Mutating a nanobody against the universal stress protein UspA

The target was the universal stress protein UspA from Halobacteria, possibly a single domain of it.

Target sequence: MKFLVAVDGSEESENALAYAADIADAMDGSITIVYAADPTVRDEGGDEPNVSLWDADRRLTLESVADVEQRGLDLLEDAADFAAELGQDVEVELLYGDPVTEISDYADEKGFDAIFVGHRGRSERTDAMVGSVAKSIVERATIPVTVVR

Starting nanobody, numbered sequentially along the chain: EVQLVESGGGLVRAGGSLRLSCAASLRSYRVVILLRGWFRQDPGKEREFVAAIKRKDGSTSYPDSVKGRFTISKDNARNAVYLQMNNLKPEDTAVYYCAVSSSISIKESSFNYWGQGTQVTVSS

The two are predicted to dock like this:
């Protein structure tokens, strides 16, 4: 079986990876770790009164894409190191775009059997028991999704 | 995808040195490389792990057969990896392959892309 684990550097995503590692070990399954880098996320508090959306997007596409890539690669490598400590040799992938869309579509395109996600993401600041990204992946995915606390 | 091209092989006397180079070209920027490495193979034998270097911290791995004699290094600006081979012995004779992986595992099966190889021959 092929498992896809979505990570974002949060403790919750590490818990999801640890859980997936336990299952993969028991089932002789394989794990791929993904991080979805969304370069369209930007500061809301931009004080440029006439900063158009395309101006903000331009700044995002040049410098923040490179920074987002490096943080994503570092995050993925740290996750791979953690998985190795749990006895799992994993592959990693860096996706670009909206986490919900990209993770769900990648799982379908590559024929994964299950998706594992933390119940909240790093950037979520809600008291909700399950974060909006995790909920949306459950709603969009066509394969089993495990939301790990 | 990734194209890997090795160079620097050749004939050398026992006790000598060689430096192998591997240049990588990324035909797709969606390829993640966490680990770069070298393997070698004698005809009729299985490939043997020789060296690996990690992307982030540059940490290295070697089997006992080459530890202390071989050094892997990388040049991120040139998208290249190197293998410095010192104090070469006849048993180091092999075809040397550059390989890269989207994992940190040094198992042969974990490497996704391979070069075509360069011959190293160490004469007595």
């Amino acid at each position: 079986m092929k498992f896809l684990v979505a990570v974002d550097g949060s403790e919750e995503s590490e818990n999801a990876l640890a859980y997936a590692a336990d299952i993969a070990d028991a089932m002789d399954g394989s794990i791929t770790i993904v991080y979805a880098a969304d370069p369209t996320v930007r500061d809301e508090g931009g004080d440029e009164p006439n900063v158009s959306l395309w101006d903000a997007d331009r700044r995002l596409t040049l410098e923040s894409v490179a920074d987002v890539e490096q943080r994503g690669l570092d995050l993925l490598e740290d996750a791979a190191d953690f998985a190795a400590e749990l006895g799992q040799d994993v592959e990693v992938e860096l996706l670009y775009g909206d986490p919900v869309t990209e993770i769900s579509d990648y799982a379908d395109e590559k024929g994964f059997d299950a998706i594992f996600v933390g119940h909240r993401g790093r950037s979520e600041r809600t008291d909700a028991m399950v974060g909006s990204v995790a909920k949306s992946i459950v709603e969009r995915a066509t394969i089993p999704v495990t939301v790990v606390r | 995808e990734v194209q890997l091209v090795e160079s620097g092989g050749g004939l050398v006397r026992a006790g000598g040195s060689l430096r192998l180079s591997c240049a990588a070209s990324l035909r797709s920027y969606r390829v993640v490389i966490l680990l770069r490495g070298w393997f070698r193979q004698d005809p009729g034998k299985e490939r043997e792990f020789v060296a690996a270097i990690k992307r982030k911290d540059g940490s290295t791995s070697y089997p006992d057969s080459v530890k202390g004699r071989f050094t892997i290094s990388k040049d991120n600006a040139r998208n290249a990896v190197y293998l410095q081979m010192n104090n070469l012995k006849p048993e180091d004779t092999a075809v040397y392959y550059c390989a890269v992986s989207s994992s940190i595992s040094i198992k042969e099966s974990s490497f996704n892309y391979w070069g075509q190889g360069t011959q190293v021959t160490v004469s007595s």

All structures and binding outcomes described here were predicted by computation, and none was measured.

The first candidate, Y29H/V32T in CDR1, was predicted to be advantageous and replaced the starting design as the reference. V32 had rested against target L73, E93 and L94. Threonine, similar in size but bearing a hydroxyl, lay against V92 and E93 and hydrogen bonded to the backbone of L94 in a target strand. H29 only grazed target E69, where tyrosine had made no lasting contact. The new hydrogen bond may have helped, but neither mutation was tested alone.

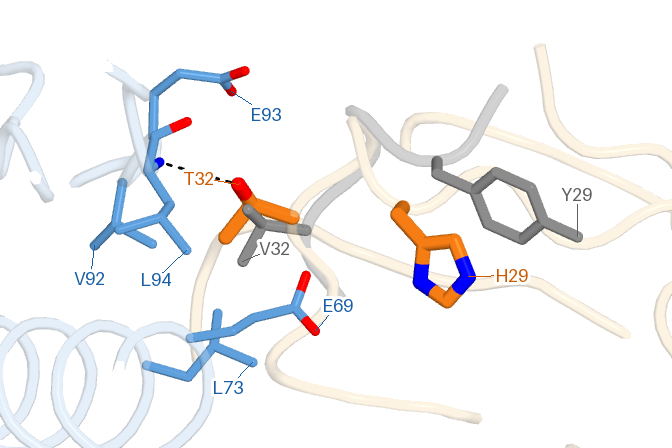
V32T and Y29H near target E69, L73, V92, E93 and L94, with old side chains gray, new ones orange and target residues blue. The close-ups each come from a single predicted structure, whose polar contacts are dashed; the text goes by what most predictions agree on, which may be fewer bonds.

With K56I in CDR2 and I104F in CDR3, predicted affinity fell sharply, and the pair was discarded. K56 had contacted target D74 and E77, made a backbone hydrogen bond to E77 and formed a salt bridge with D78, while I104 had sat against A80 and D81. The mutant could not be placed reliably on the target. Removing a positive charge beside an acidic helix, or crowding that helix with an aromatic ring, could each have been responsible.

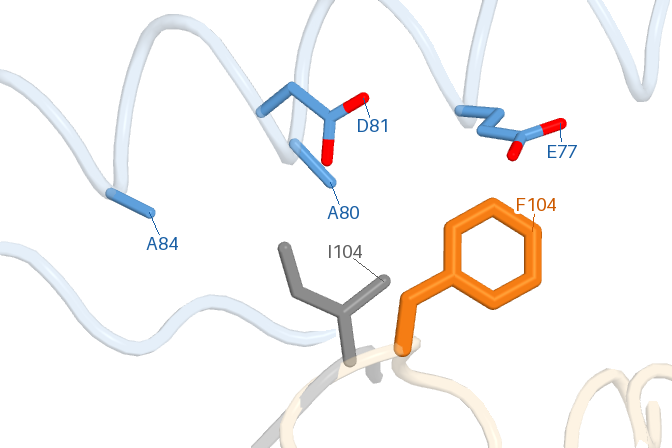
I104F beside target E77, A80, D81 and A84.

K107R in CDR3 left predicted binding unchanged and was not kept. Arginine preserved the lysine's salt bridge with D89 in a target loop and also leaned against that residue, suggesting that either positive side chain could serve.

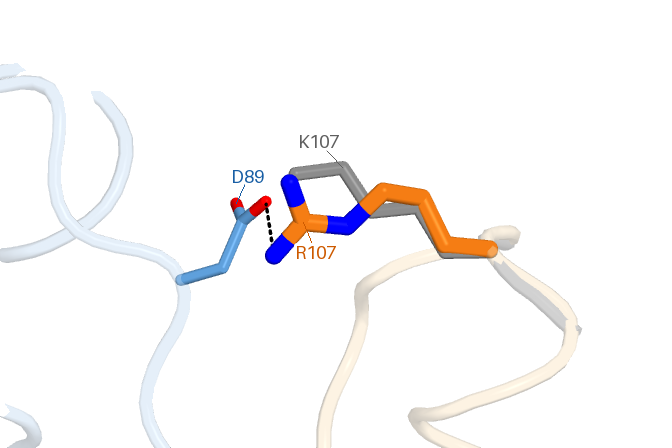
K107R with target D89.

Predicted affinity rose with S102N in CDR3, which became the reference. S102 had paired with target V92 through a backbone-to-backbone hydrogen bond. Asparagine kept that pairing, added a hydrogen bond to the V92 backbone and lay against E91, although binder S103 lost its own contact with E91. The longer amide side chain probably secured the loop more firmly to the target strand.

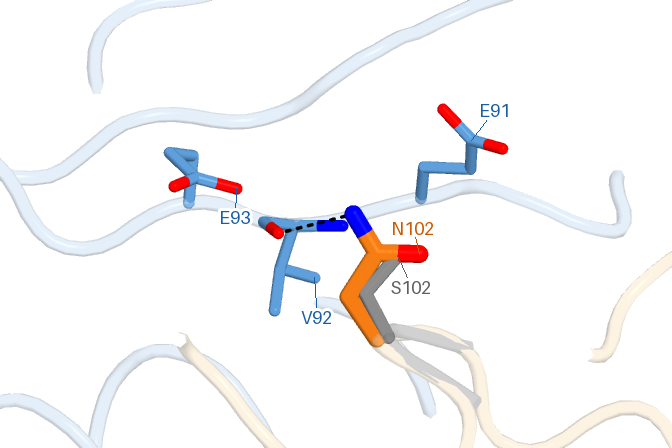
S102N alongside target E91, V92 and E93.

K107R was tried again on this reference and was predicted to be tolerated. Arginine simply reproduced the salt bridge with target D89, and lysine was retained.

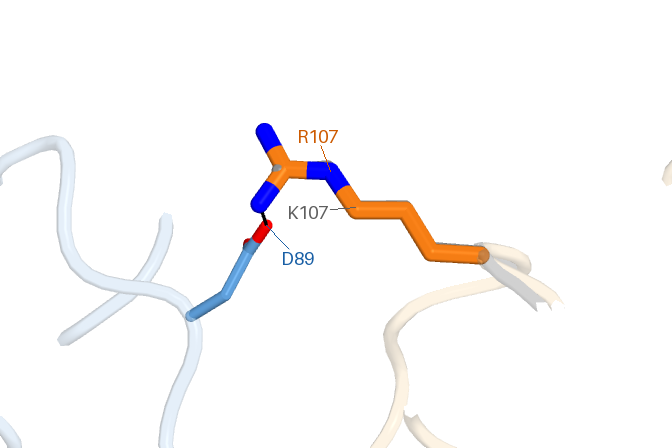
K107R facing target D89.

The candidate T32V/I104V made no appreciable difference to predicted binding and was set aside. Valine at 32 gave up the hydrogen bond to target L94 but contacted L73, V92, E93 and L94. V104 still touched target A80 but no longer reached D81, and binder N112 gained a hydrogen bond to E91. Gains and losses may have balanced, but the threonine's hydrogen bond was evidently dispensable in this combination.

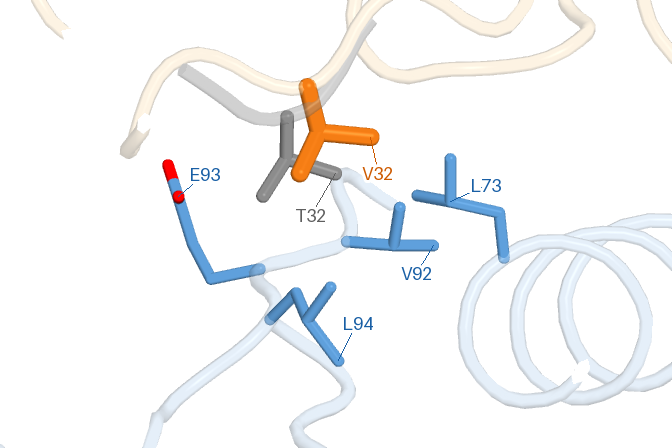
T32V among target L73, V92, E93 and L94.

Predicted binding was improved by K54R in CDR2 together with S110L in CDR3, and both entered the reference. K54 had touched target E77 and formed a salt bridge with D81. Arginine, whose guanidinium group can span neighboring carboxylates, bridged to both. L110 settled against target E91, where serine had made no persistent contact. Elsewhere, binder D57 no longer sat close to the like charge of E77, and binder R55, K107 and N112 gained contacts with D74, D89 and E91, respectively. Better charge pairing and added surface contact were both plausible causes.

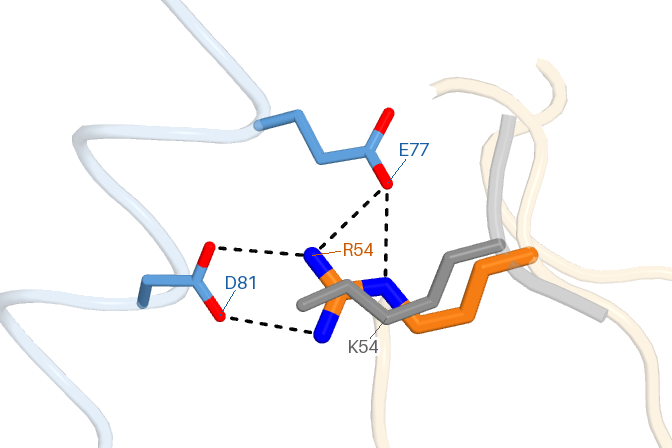
K54R with target E77 and D81.

T32V/R55K was predicted to be damaging and was rejected. R55 in CDR2 had formed salt bridges with target D74 and E77, hydrogen bonded to Q70 and the L73 backbone, and lain along L73 and D74. Lysine merely brushed Q70 and L73, and neighboring binder K56 lost its contact with D74 and its backbone hydrogen bond to E77. V32 again traded the L94 hydrogen bond for contact with L73 and L94. Since T32V had been tolerated in an earlier pair, R55K was the likelier cause.

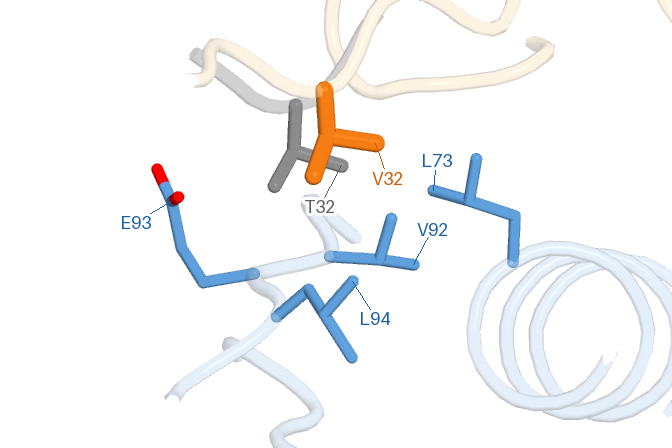
T32V next to target L73, V92, E93 and L94.

For L34V in CDR1 with S105N in CDR3, predicted affinity held steady, and the reference stood. The smaller valine maintained leucine's contacts with target E77 and V92. N105 stayed against target D89, as serine had, and added hydrogen bonds to D89 and the V90 backbone. Losses elsewhere, including the hydrogen bond from binder N112 to E91, may have offset these additions.

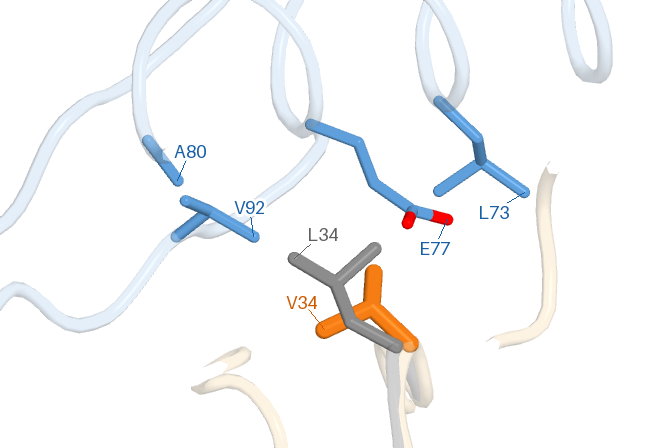
L34V near target L73, E77, A80 and V92.

R55S/L110Q reduced predicted binding and was not carried forward. Serine, short and uncharged, replaced the arginine's network on the target helix with a faint contact to E77. Q110 scarcely reached target E91, against which leucine had rested, and binder N112 lost its hydrogen bond to that residue. Both sites were disturbed, so the decline could not be assigned to one.

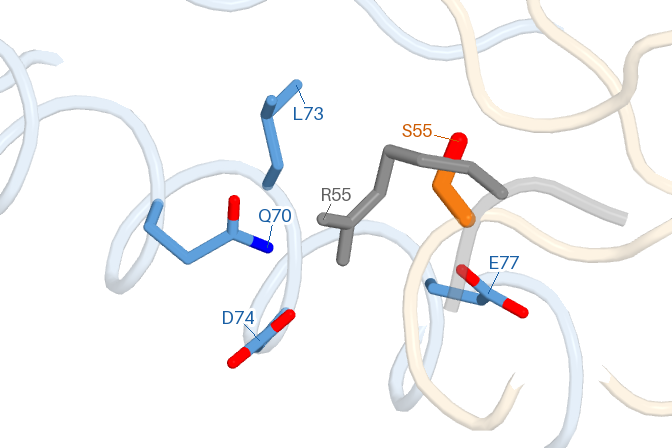
R55S opposite target Q70, L73, D74 and E77.

S105T was predicted to be tolerated but was not adopted. Threonine kept the serine's contact with target D89 and added a hydrogen bond to it. Binder S103 gained a hydrogen bond to the V90 backbone, while K107 no longer leaned against D89. Extra hydrogen bonds at this loop may have been worth little because water can satisfy the same groups.

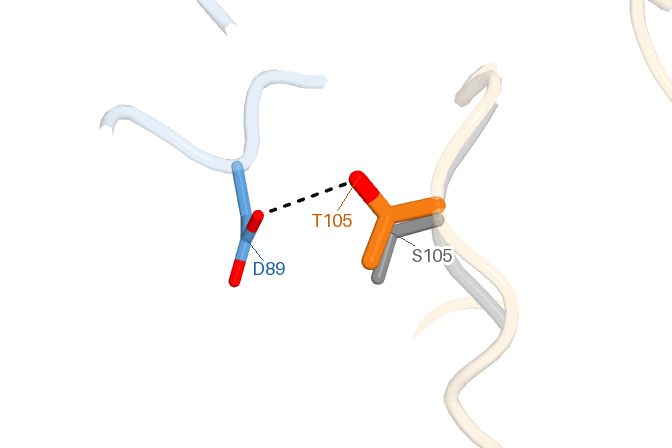
S105T beside target D89.

Predicted binding was also unchanged for S105T/L110Y, leaving the reference in place. T105 again hydrogen bonded to target D89, and tyrosine extended the leucine's contact with E91 to include D89. Position 110 thus appeared to have room for an aromatic ring, without a clear benefit from it.

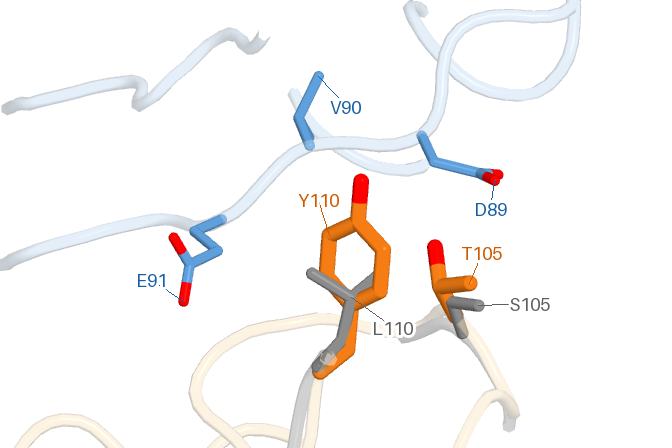
L110Y and S105T near target D89, V90 and E91.

The CDR1 pair T32A/L34V was predicted to be tolerated and was not retained. Alanine lost the hydrogen bond to target L94 but still touched V92 and E93, and V34 preserved the contacts with E77 and V92. Smaller side chains seemed sufficient at both positions, again suggesting that the threonine hydroxyl was not essential.

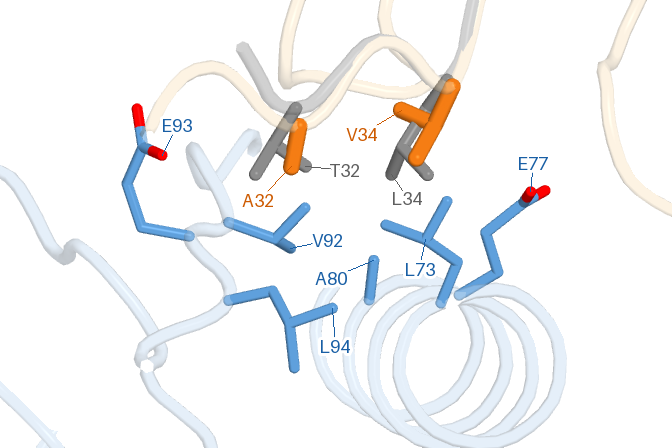
T32A and L34V among target L73, E77, A80, V92, E93 and L94.

With R55Q, predicted affinity fell, and arginine stayed in the reference. Glutamine can form hydrogen bonds but is shorter and uncharged, and it made no lasting contact with the target. The salt bridges to D74 and E77 disappeared, along with the hydrogen bonds to Q70 and L73. As a single mutation, it tied the loss directly to position 55.

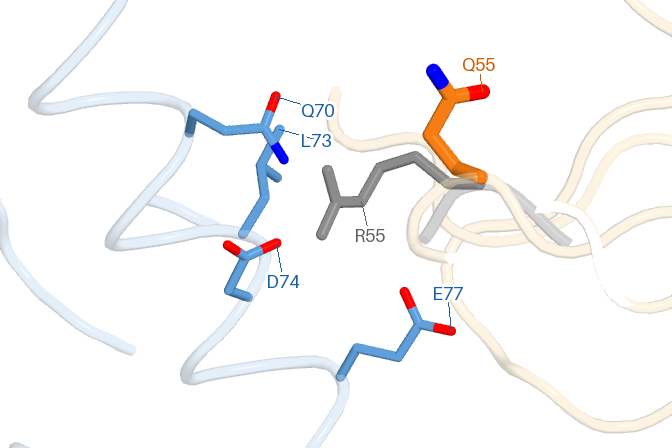
R55Q opposite target Q70, L73, D74 and E77.

The candidate L34M/R55K was predicted to be damaging and was dropped. Methionine kept leucine's contacts with target E77 and V92 and also reached L73. K55 only skimmed L73 and formed neither of the arginine's salt bridges. In line with the other mutations at 55, this suggested that positive charge alone could not replace arginine's reach and hydrogen bonding.

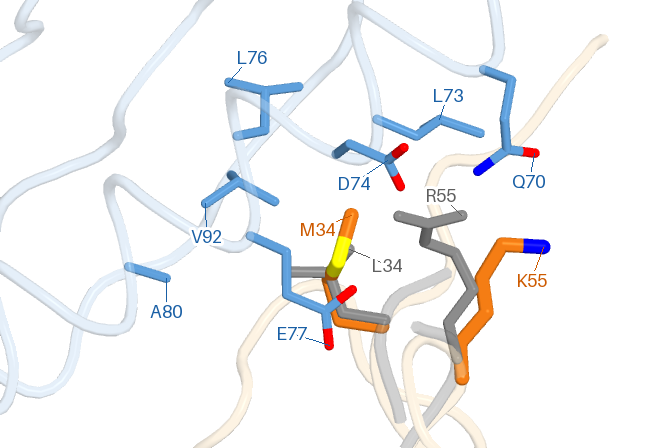
L34M and R55K near target Q70, L73, D74, E77 and V92.

The best design overall carried Y29H/V32T/K54R/S102N/S110L. Its predicted binding was greatly improved over the start, and its interface was modelled with confidence.

Final sequence: EVQLVESGGGLVRAGGSLRLSCAASLRSHRVTILLRGWFRQDPGKEREFVAAIRRKDGSTSYPDSVKGRFTISKDNARNAVYLQMNNLKPEDTAVYYCAVSNSISIKESLFNYWGQGTQVTVSS

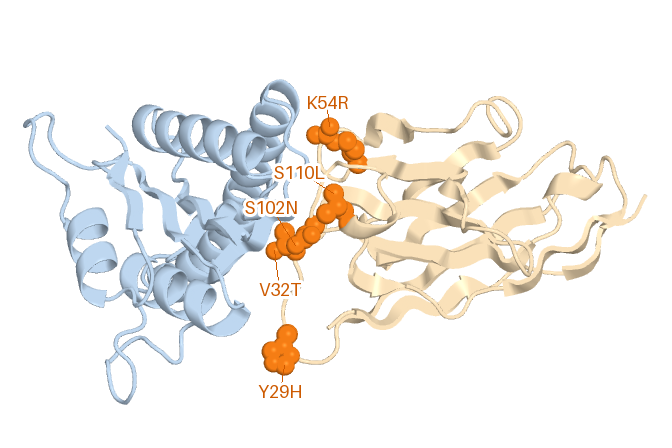
The final complex, with the target pale blue, the binder pale orange and side chains that differ from the start shown as orange spheres.

Against this target, the predictions favored positive CDR2 side chains facing the acidic helix residues D74, E77, D78 and D81. Arginine at binder position 55 was the clearest requirement, since every candidate with lysine, serine or glutamine there had lower predicted affinity. R54 and K56 completed the charge pairing, although neither was tested alone. Along the target strand from E91 to L94, the predictions favored asparagine at 102, bonded to the V92 backbone, and were compatible with leucine or tyrosine at 110, resting against E91.

Other binder positions were more permissive. Threonine, valine or alanine served at 32, leucine or valine at 34, and isoleucine or valine at 104. Near target D89, a small polar residue at 105 and either lysine or arginine at 107 sufficed, and extra hydrogen bonds brought no predicted gain. The changes to avoid were replacing R55 and combining the loss of K56's charge with a bulky aromatic residue at 104.